User: The target is an SGNH hydrolase-type esterase domain-containing protein from unclassified Gemmatimonadota.

Target sequence: MPDLQQRWITDTLDLKPDVMSILIGVNDFWHTLTHGYTGTVQDYEQQYTALLDDTRRALPRVQVIVLEPFVLRTGAVDARWFPEFDQRRAAAARVASHARATFVPLQSIFDQRIRTAPPAYWAADGVHPTPAGHAVIAEHWRRAAHL

Starting minibinder: MPGFVGISDGDLRLMFASRDPRELLKRVIRRILRAMEEDPDFASEYELLVQRGEGDVEEVPADEIADELRELAEEIEAAEDSDAVRMIWLTRRR

Co-folded model of the target and the binder:
Amino acid sequence: MPDLQQRWITDTLDLKPDVMSILIGVNDFWHTLTHGYTGTVQDYEQQYTALLDDTRRALPRVQVIVLEPFVLRTGAVDARWFPEFDQRRAAAARVASHARATFVPLQSIFDQRIRTAPPAYWAADGVHPTPAGHAVIAEHWRRAAHL
Amino acid sequence: MPGFVGISDGDLRLMFASRDPRELLKRVIRRILRAMEEDPDFASEYELLVQRGEGDVEEVPADEIADELRELAEEIEAAEDSDAVRMIWLTRRR
């Protein structure tokens, strides 16, 4: 929900972080597949761009890290997700580029990880990371943020 | 290791860090306490997770959230090393 997401972002900008990471766009798309259409790829890209513009206006020196939305083909994730989800990943990359934010390519990172353990080990329903999936995200986030 | 804050609410996952992690954590605590004053259902809608140092992540019982946050604020003010509060994570209950 854009209004809820905007409210949380606005409220957190007053915390004045030096580094802010965001991962967004998977659950809204999943909801569209199950309960009807809520927005286009263009809508997602425009809303995300505006969110980062607002962030930069409020915190001109903040390091922004865009964590790529990703899914793994297991559980709830099947052929219906594609190709539109790939288009939404590309949109997130364009948003990061326009904002000059660091982009963490989680989809390719997890595509490599599923060579060592099944998709469900990293995200049981294909969408929500397990503790092991969260550890991978945190590792790459800390690396990108130089923490 | 600098402390950080995570917020998960539906589709949104945020992580924050600061060169002054103690001040960031204190600001987050004040904001959560304010939210609890404004919304009496807050503790039934959100769970609070806390990690001290390299210890385990622990869920704070809903009826203890406000007292725990006040305690954490005091601990952060007094802390001198990396064993202070390392993470506060706020996430919507499923």

Reply: All structures and outcomes here are computed predictions, with no experiment to confirm them.

User: Binder L12 rests against target Q5, I9 and I24, and binder R13 pairs backbones with target L23. Which direction does affinity move with L12Q/R13H?

Reply: Predicted affinity stays about level, so the starting design remains the template. H13 keeps the pairing, packs against target L23 and I137 and hydrogen-bonds to H134. Q12 retains only target Q5, and binder D11 loses contact with target I24 and G25. Gains and losses may cancel.

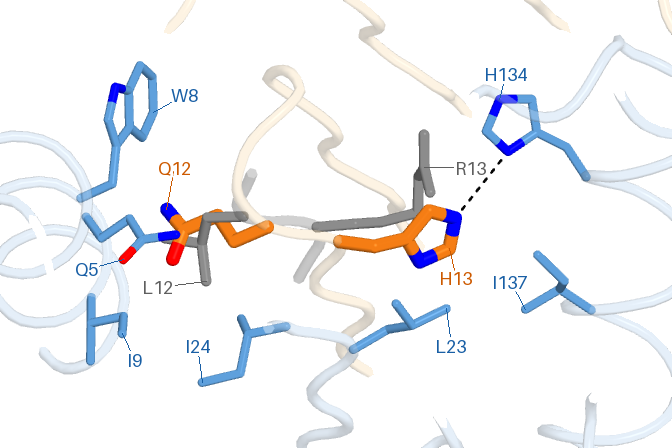
L12Q/R13H near target Q5, I9, L23 and H134, with old side chains gray, new ones orange and target residues blue. Dashes in these pictures mark polar contacts in a single prediction; the description keeps to bonds found in a majority of the models.

User: Along the same strand as L12, binder L14 touches target I9 and I22, and F16 touches target T12, P17 and M20. Predict the outcome of L12W/L14N/F16S on complex formation.

Reply: Complex formation is predicted to be disfavoured, and the template stays. No reliable pose emerges, so the new contacts are unknown. Making two hydrophobic side chains polar while enlarging a third plausibly spoils the strand's fit, but no single substitution can be blamed.

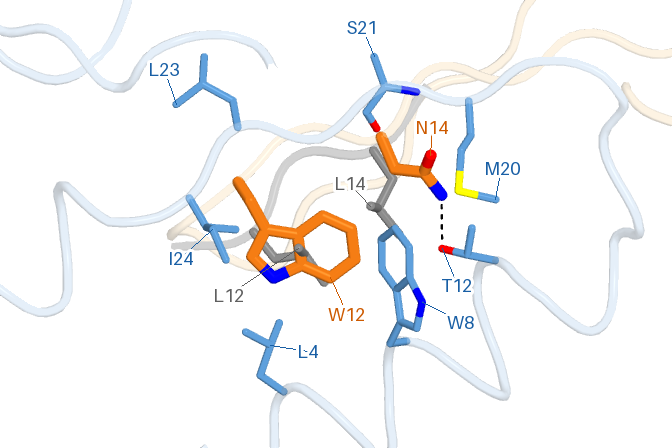
L12W and L14N with target W8, T12, M20 and I24.

User: Binder F4 lies against target W141, and Y46 against target W8. Is the F4V/Y46F variant an upgrade or a downgrade?

Reply: Neither; it is a predicted sideways move and is not kept. V4 still reaches target W141, while F46 only grazes W8. Binder D11 and F16 gain contacts, and L12 loses target I24. Position 4 may not need an aromatic ring.

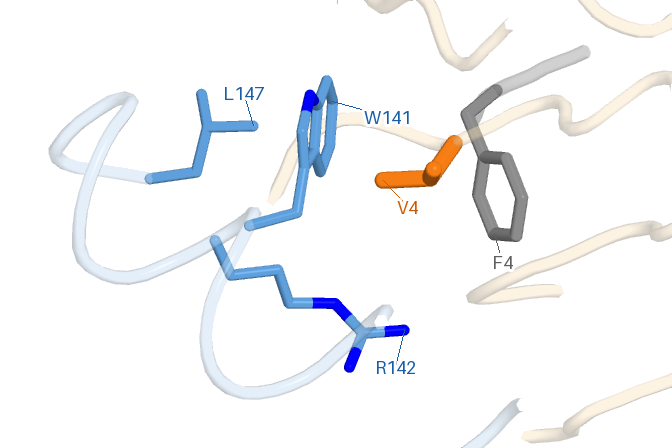
F4V beside target W141, R142 and L147.

User: Binder G10, in a loop, hydrogen-bonds through its backbone to target N27. Suppose someone swaps in G10D. Would that be an upgrade?

Reply: Yes, a predicted upgrade, and it becomes the template. D10 keeps that bond and adds packing against target M1, while neighbouring binder D11 gains a hydrogen bond to the backbone of target D28. Replacing flexible glycine may steady the loop.

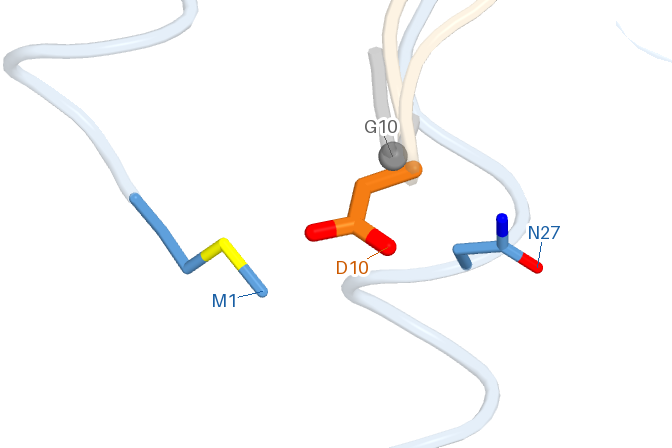
G10D with target M1 and N27.

User: Binder L14 now contacts target W8, I9 and I22. How is the thermodynamic favourability of binding affected by L14F?

Reply: It goes down in the prediction, so L14 stays. F14 holds no consistent target contact, and gains elsewhere, including a hydrogen bond from binder W89 to target H134, do not compensate. The rigid ring is probably too bulky for the space leucine fills.

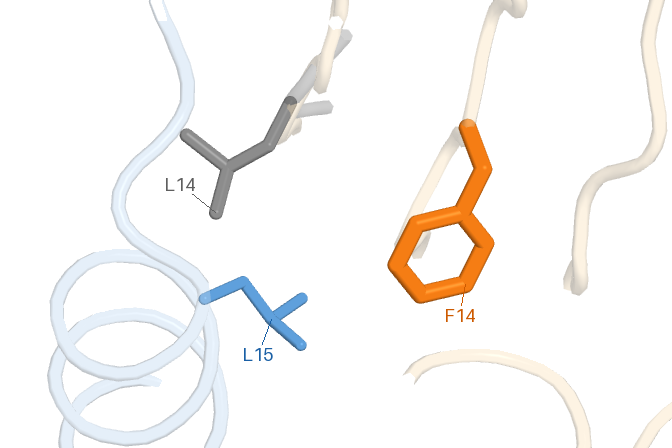
L14F with target L15, the old binder overlaid on the new pose.

User: Binder D10 touches target M1 and N27, helix residue R27 leans on target L15, and loop residue R94 meets target H128 and forms a salt bridge with D125. Which way does affinity move with D10G/R27K/R94H?

Reply: Upward, as modelled, and all three enter the template. G10, K27 and H94 still contact target N27, L15 and H128, respectively. The M1 contact and the salt bridge disappear, as does binder L90's contact with target W8, so the contacts do not explain the gain. Nor does this combination show that restoring glycine helps.

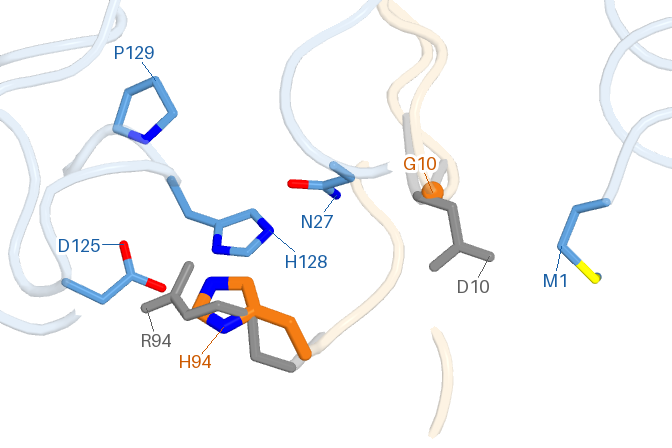
R94H and D10G with target M1, N27, D125 and H128.

User: Binder D11 nestles against the target stretch from I24 to D28, hydrogen-bonding to the backbone of G25, V26, N27 and D28. Binder L49, on a strand, touches target H134. What does D11E/L49K do to complex formation?

Reply: It is predicted to be disfavoured, leaving the template unchanged. E11 loses the bonds to target V26 and N27, binder G10 also lets go of N27, and K49 finds no lasting partner. Glutamate's extra length, the loss of leucine packing, or both could be responsible.

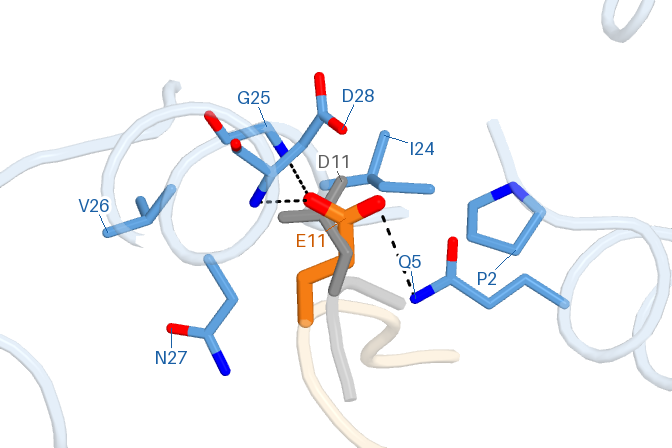
D11E beside target I24 through D28.

User: Binder F16 sits against target T12, L15 and P17. Is F16M an upgrade or a downgrade for binding?

Reply: A computed upgrade, and it is carried forward. M16 touches the same residues, while binder M15 loses target L67 and I137, so the contacts offer no clear reason. Flexible methionine may fit this largely nonpolar patch more comfortably than a ring.

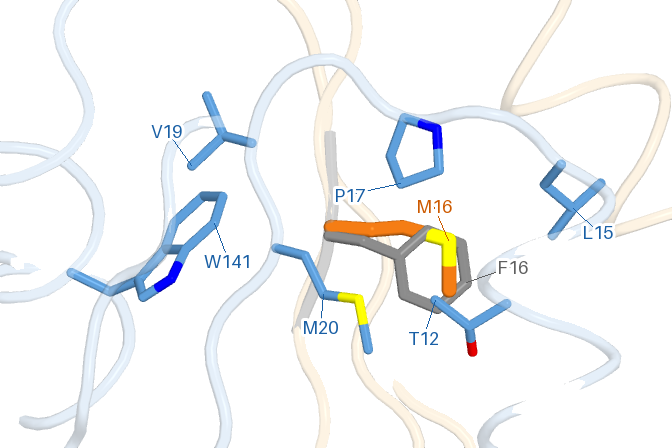
F16M among target T12, L15, P17 and M20.

User: Binder I7, on the first strand, touches target W8. Binder R13 pairs with target L23 and packs against it and P129, while binder K26, in the helix, has no regular partner. Would swapping in I7F/R13S/K26R be an upgrade?

Reply: Yes, binding is predicted to improve, making this the template. F7 stays on target W8, S13 keeps only the backbone pairing, and R26 remains unengaged. Binder D11 gains a backbone-to-backbone bond with target G25 and L12 regains target I24, though binder D9 and Y46 stop packing against W8. Aromatic packing at 7 or less crowding at 13 could help; the variant does not separate them.

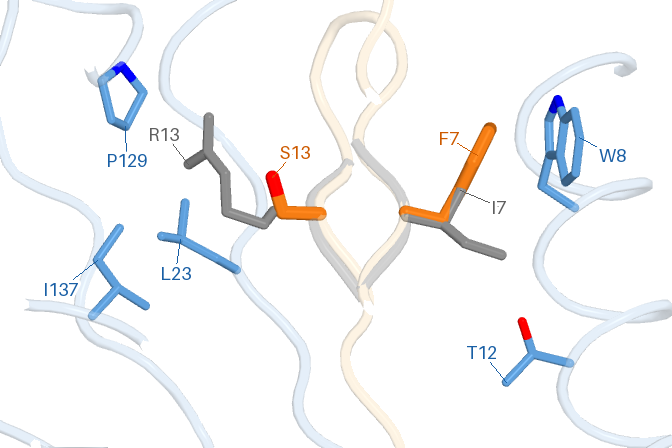
R13S and I7F with target W8, L23 and P129.

User: Binder M87, on the fourth strand, just brushes target A138 and R142. How does M87Y affect the favourability of binding?

Reply: Predicted favourability drops sharply, so M87 stays. Y87 presses against target A138, while binder D11 loses its backbone pairing with target G25, M15 its packing on target S21, and Q51 its hydrogen bond to target R142. A large ring against this target helix may lever the binder out of position.

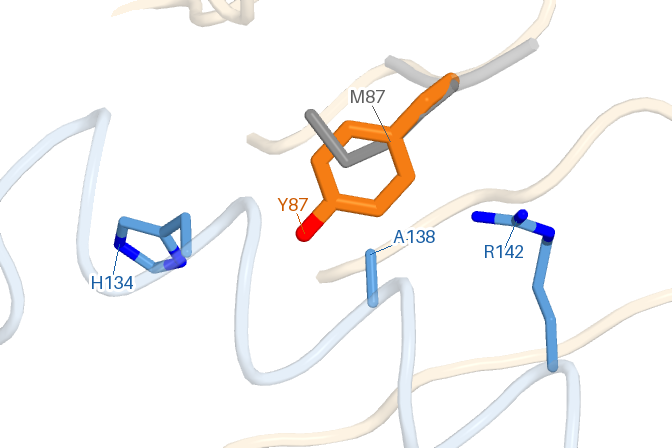
M87Y with target H134, A138 and R142.

User: Binder R22, in the first helix, makes no consistent target contact. Where does affinity move with R22K?

Reply: Essentially nowhere in the prediction, and the template keeps R22. K22 is equally unengaged, as one might expect of a charge-preserving substitution away from the interface.

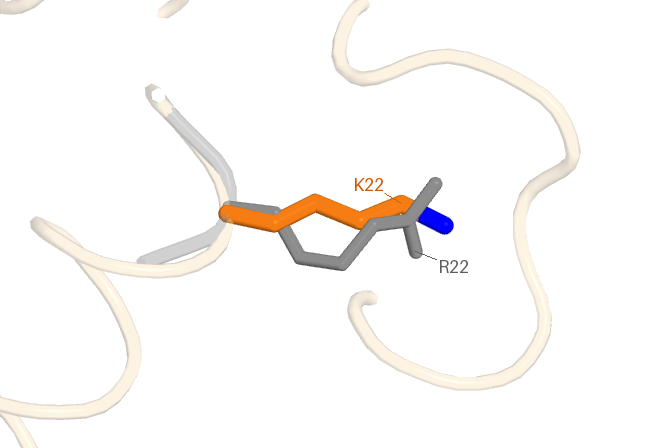
R22K, with no target residue near enough to draw.

User: Binder F4 touches target A138, W141 and R142. Loop residue R19 contacts target L147 and holds D18 through a salt bridge and a backbone hydrogen bond. Binder T91, on the fourth strand, has no stable partner. Predict how F4I/R19K/T91E affects complex formation.

Reply: It is predicted to be about unaffected, so none is adopted. I4 loses target A138, and K19 stays on target D18 but gives up the salt bridge and L147. E91 gains a hydrogen bond to target H134, which may offset those losses.

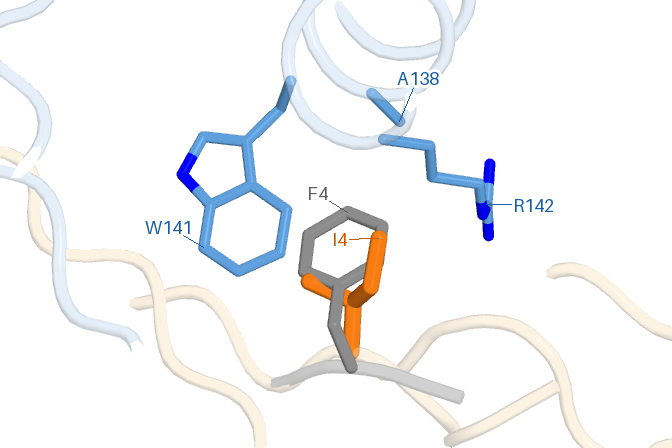
F4I against target A138, W141 and R142.

User: Binder H94, at the C-terminus, rests on target H128. Is H94R an upgrade or a downgrade?

Reply: A predicted downgrade; H94 stays. R94 touches H128 without recovering its earlier salt bridge to target D125. Binder R19 also loses its bridge to target D18, and binder M15 shifts its packing. The local contacts leave the cause unclear, but the result suggests that R94H contributes to the earlier gain.

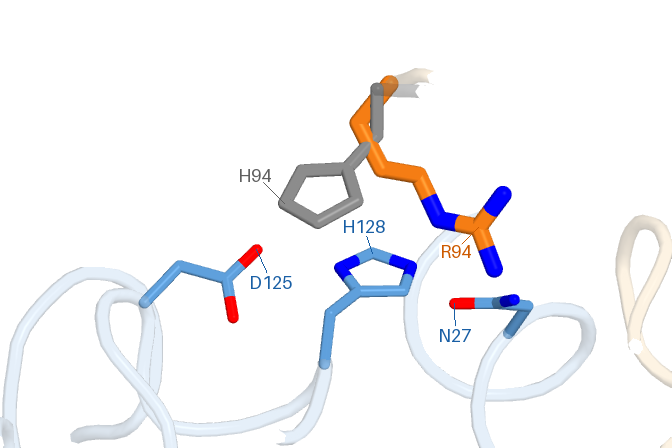
H94R near target N27, D125 and H128.

User: Binder D11 still hydrogen-bonds along the target backbone from G25 to D28. Suppose D11E goes in alone. Is that an upgrade?

Reply: No, a large predicted downgrade, and the template keeps D11. E11 loses all those hydrogen bonds and merely touches target N27. The charge is unchanged, so the likely cause is geometry: an extra methylene pushes the carboxylate beyond the spot where the backbone can hold it.

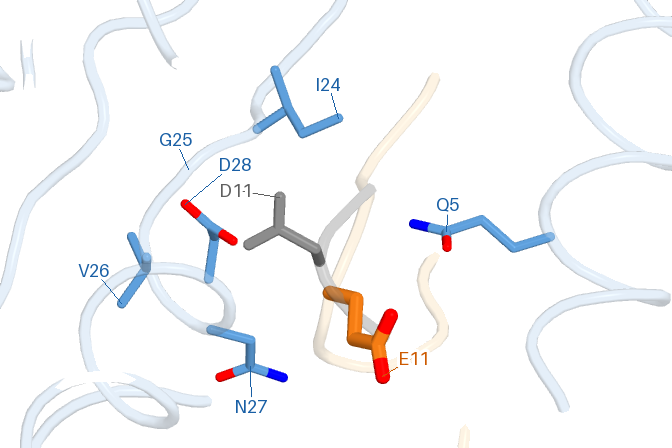
D11E with target G25, V26, N27 and D28.

User: Binder P2 touches target L147, and L14 touches target I9 and I22. Binder F4 still lies on target A138, W141 and R142, and R19 on target D18 and L147. How does binding favourability respond to P2G/F4I/L14I/R19K?

Reply: It is computed to rise, and all four join the template. G2 only skims target R142, I4 keeps its predecessor's partners, I14 trades target I22 for T12, and K19 holds D18 without the salt bridge. Binder M15 adds a hydrogen bond to target S21 and packing against A138. Beta-branched isoleucine suits strands, which may help, but no substitution is isolated here.

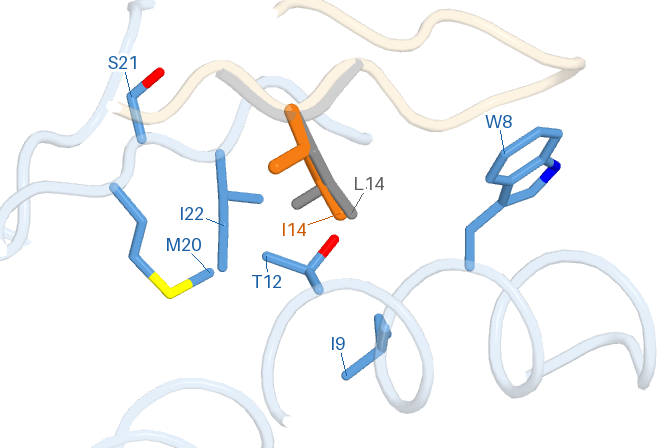
L14I among target W8, I9, T12 and I22.

User: Binder W89 packs against target H134 and I137, and nearby T91 lightly touches H134. Which direction does affinity take with W89F/T91E?

Reply: Upward, by prediction, and both are kept. F89 retains target H134, E91 hydrogen-bonds to it, and binder M15 takes up the contact with I137. The smaller ring may make room for this arrangement. E91 forms the same bond in the earlier neutral variant, so the bond alone does not guarantee a gain.

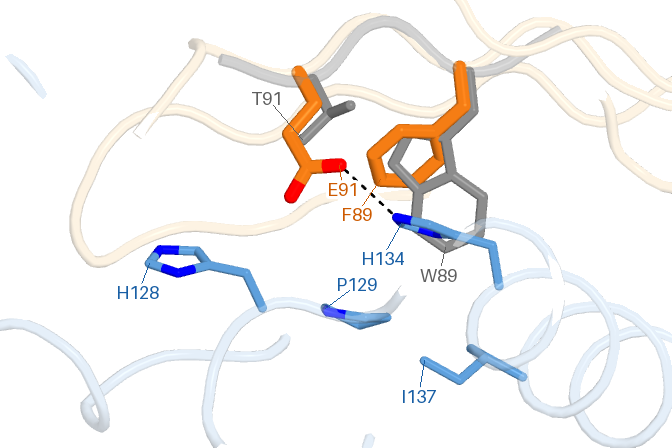
W89F/T91E with target H128, P129, H134 and I137.

User: Which design comes out best overall?

Reply: This latest template, predicted to bind far better than the start. It carries P2G/F4I/I7F/R13S/L14I/F16M/R19K/K26R/R27K/W89F/T91E/R94H.

Final sequence: MGGIVGFSDGDLSIMMASKDPRELLRKVIRRILRAMEEDPDFASEYELLVQRGEGDVEEVPADEIADELRELAEEIEAAEDSDAVRMIFLERRH

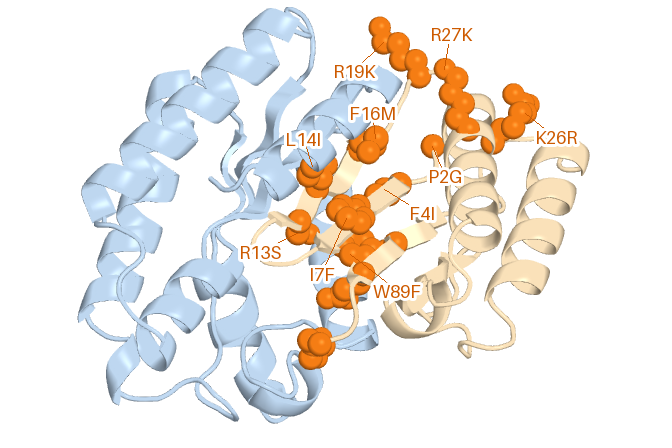
The whole final complex, with the target pale blue, the binder pale orange and side chains that differ from the start as orange spheres.

User: What does this target want from a binder?

Reply: The predictions favour a strand that pairs its backbone, through binder positions 13, 15 and 17, with the target strand from D18 to L23. Its side chains are best kept hydrophobic and moderate in size: leucine at 12 and leucine or isoleucine at 14 near target I9, methionine at 15 against target W141, and methionine at 16 near target T12 and L15. Just before that strand, aspartate at binder position 11 is the clearest requirement, gripping the target backbone from G25 to D28.

Around this core, the favoured design has hydrophobic residues at 4 and 7 against target W141 and W8, phenylalanine at 89 and glutamate at 91 beside target H134, and histidine at 94 on target H128. Of these, only position 94 is compared on its own.

The predictions argue most strongly against glutamate at 11 and tyrosine at 87. They also disfavour phenylalanine at 14, arginine at 94, and tryptophan at 12 combined with polar residues at 14 and 16.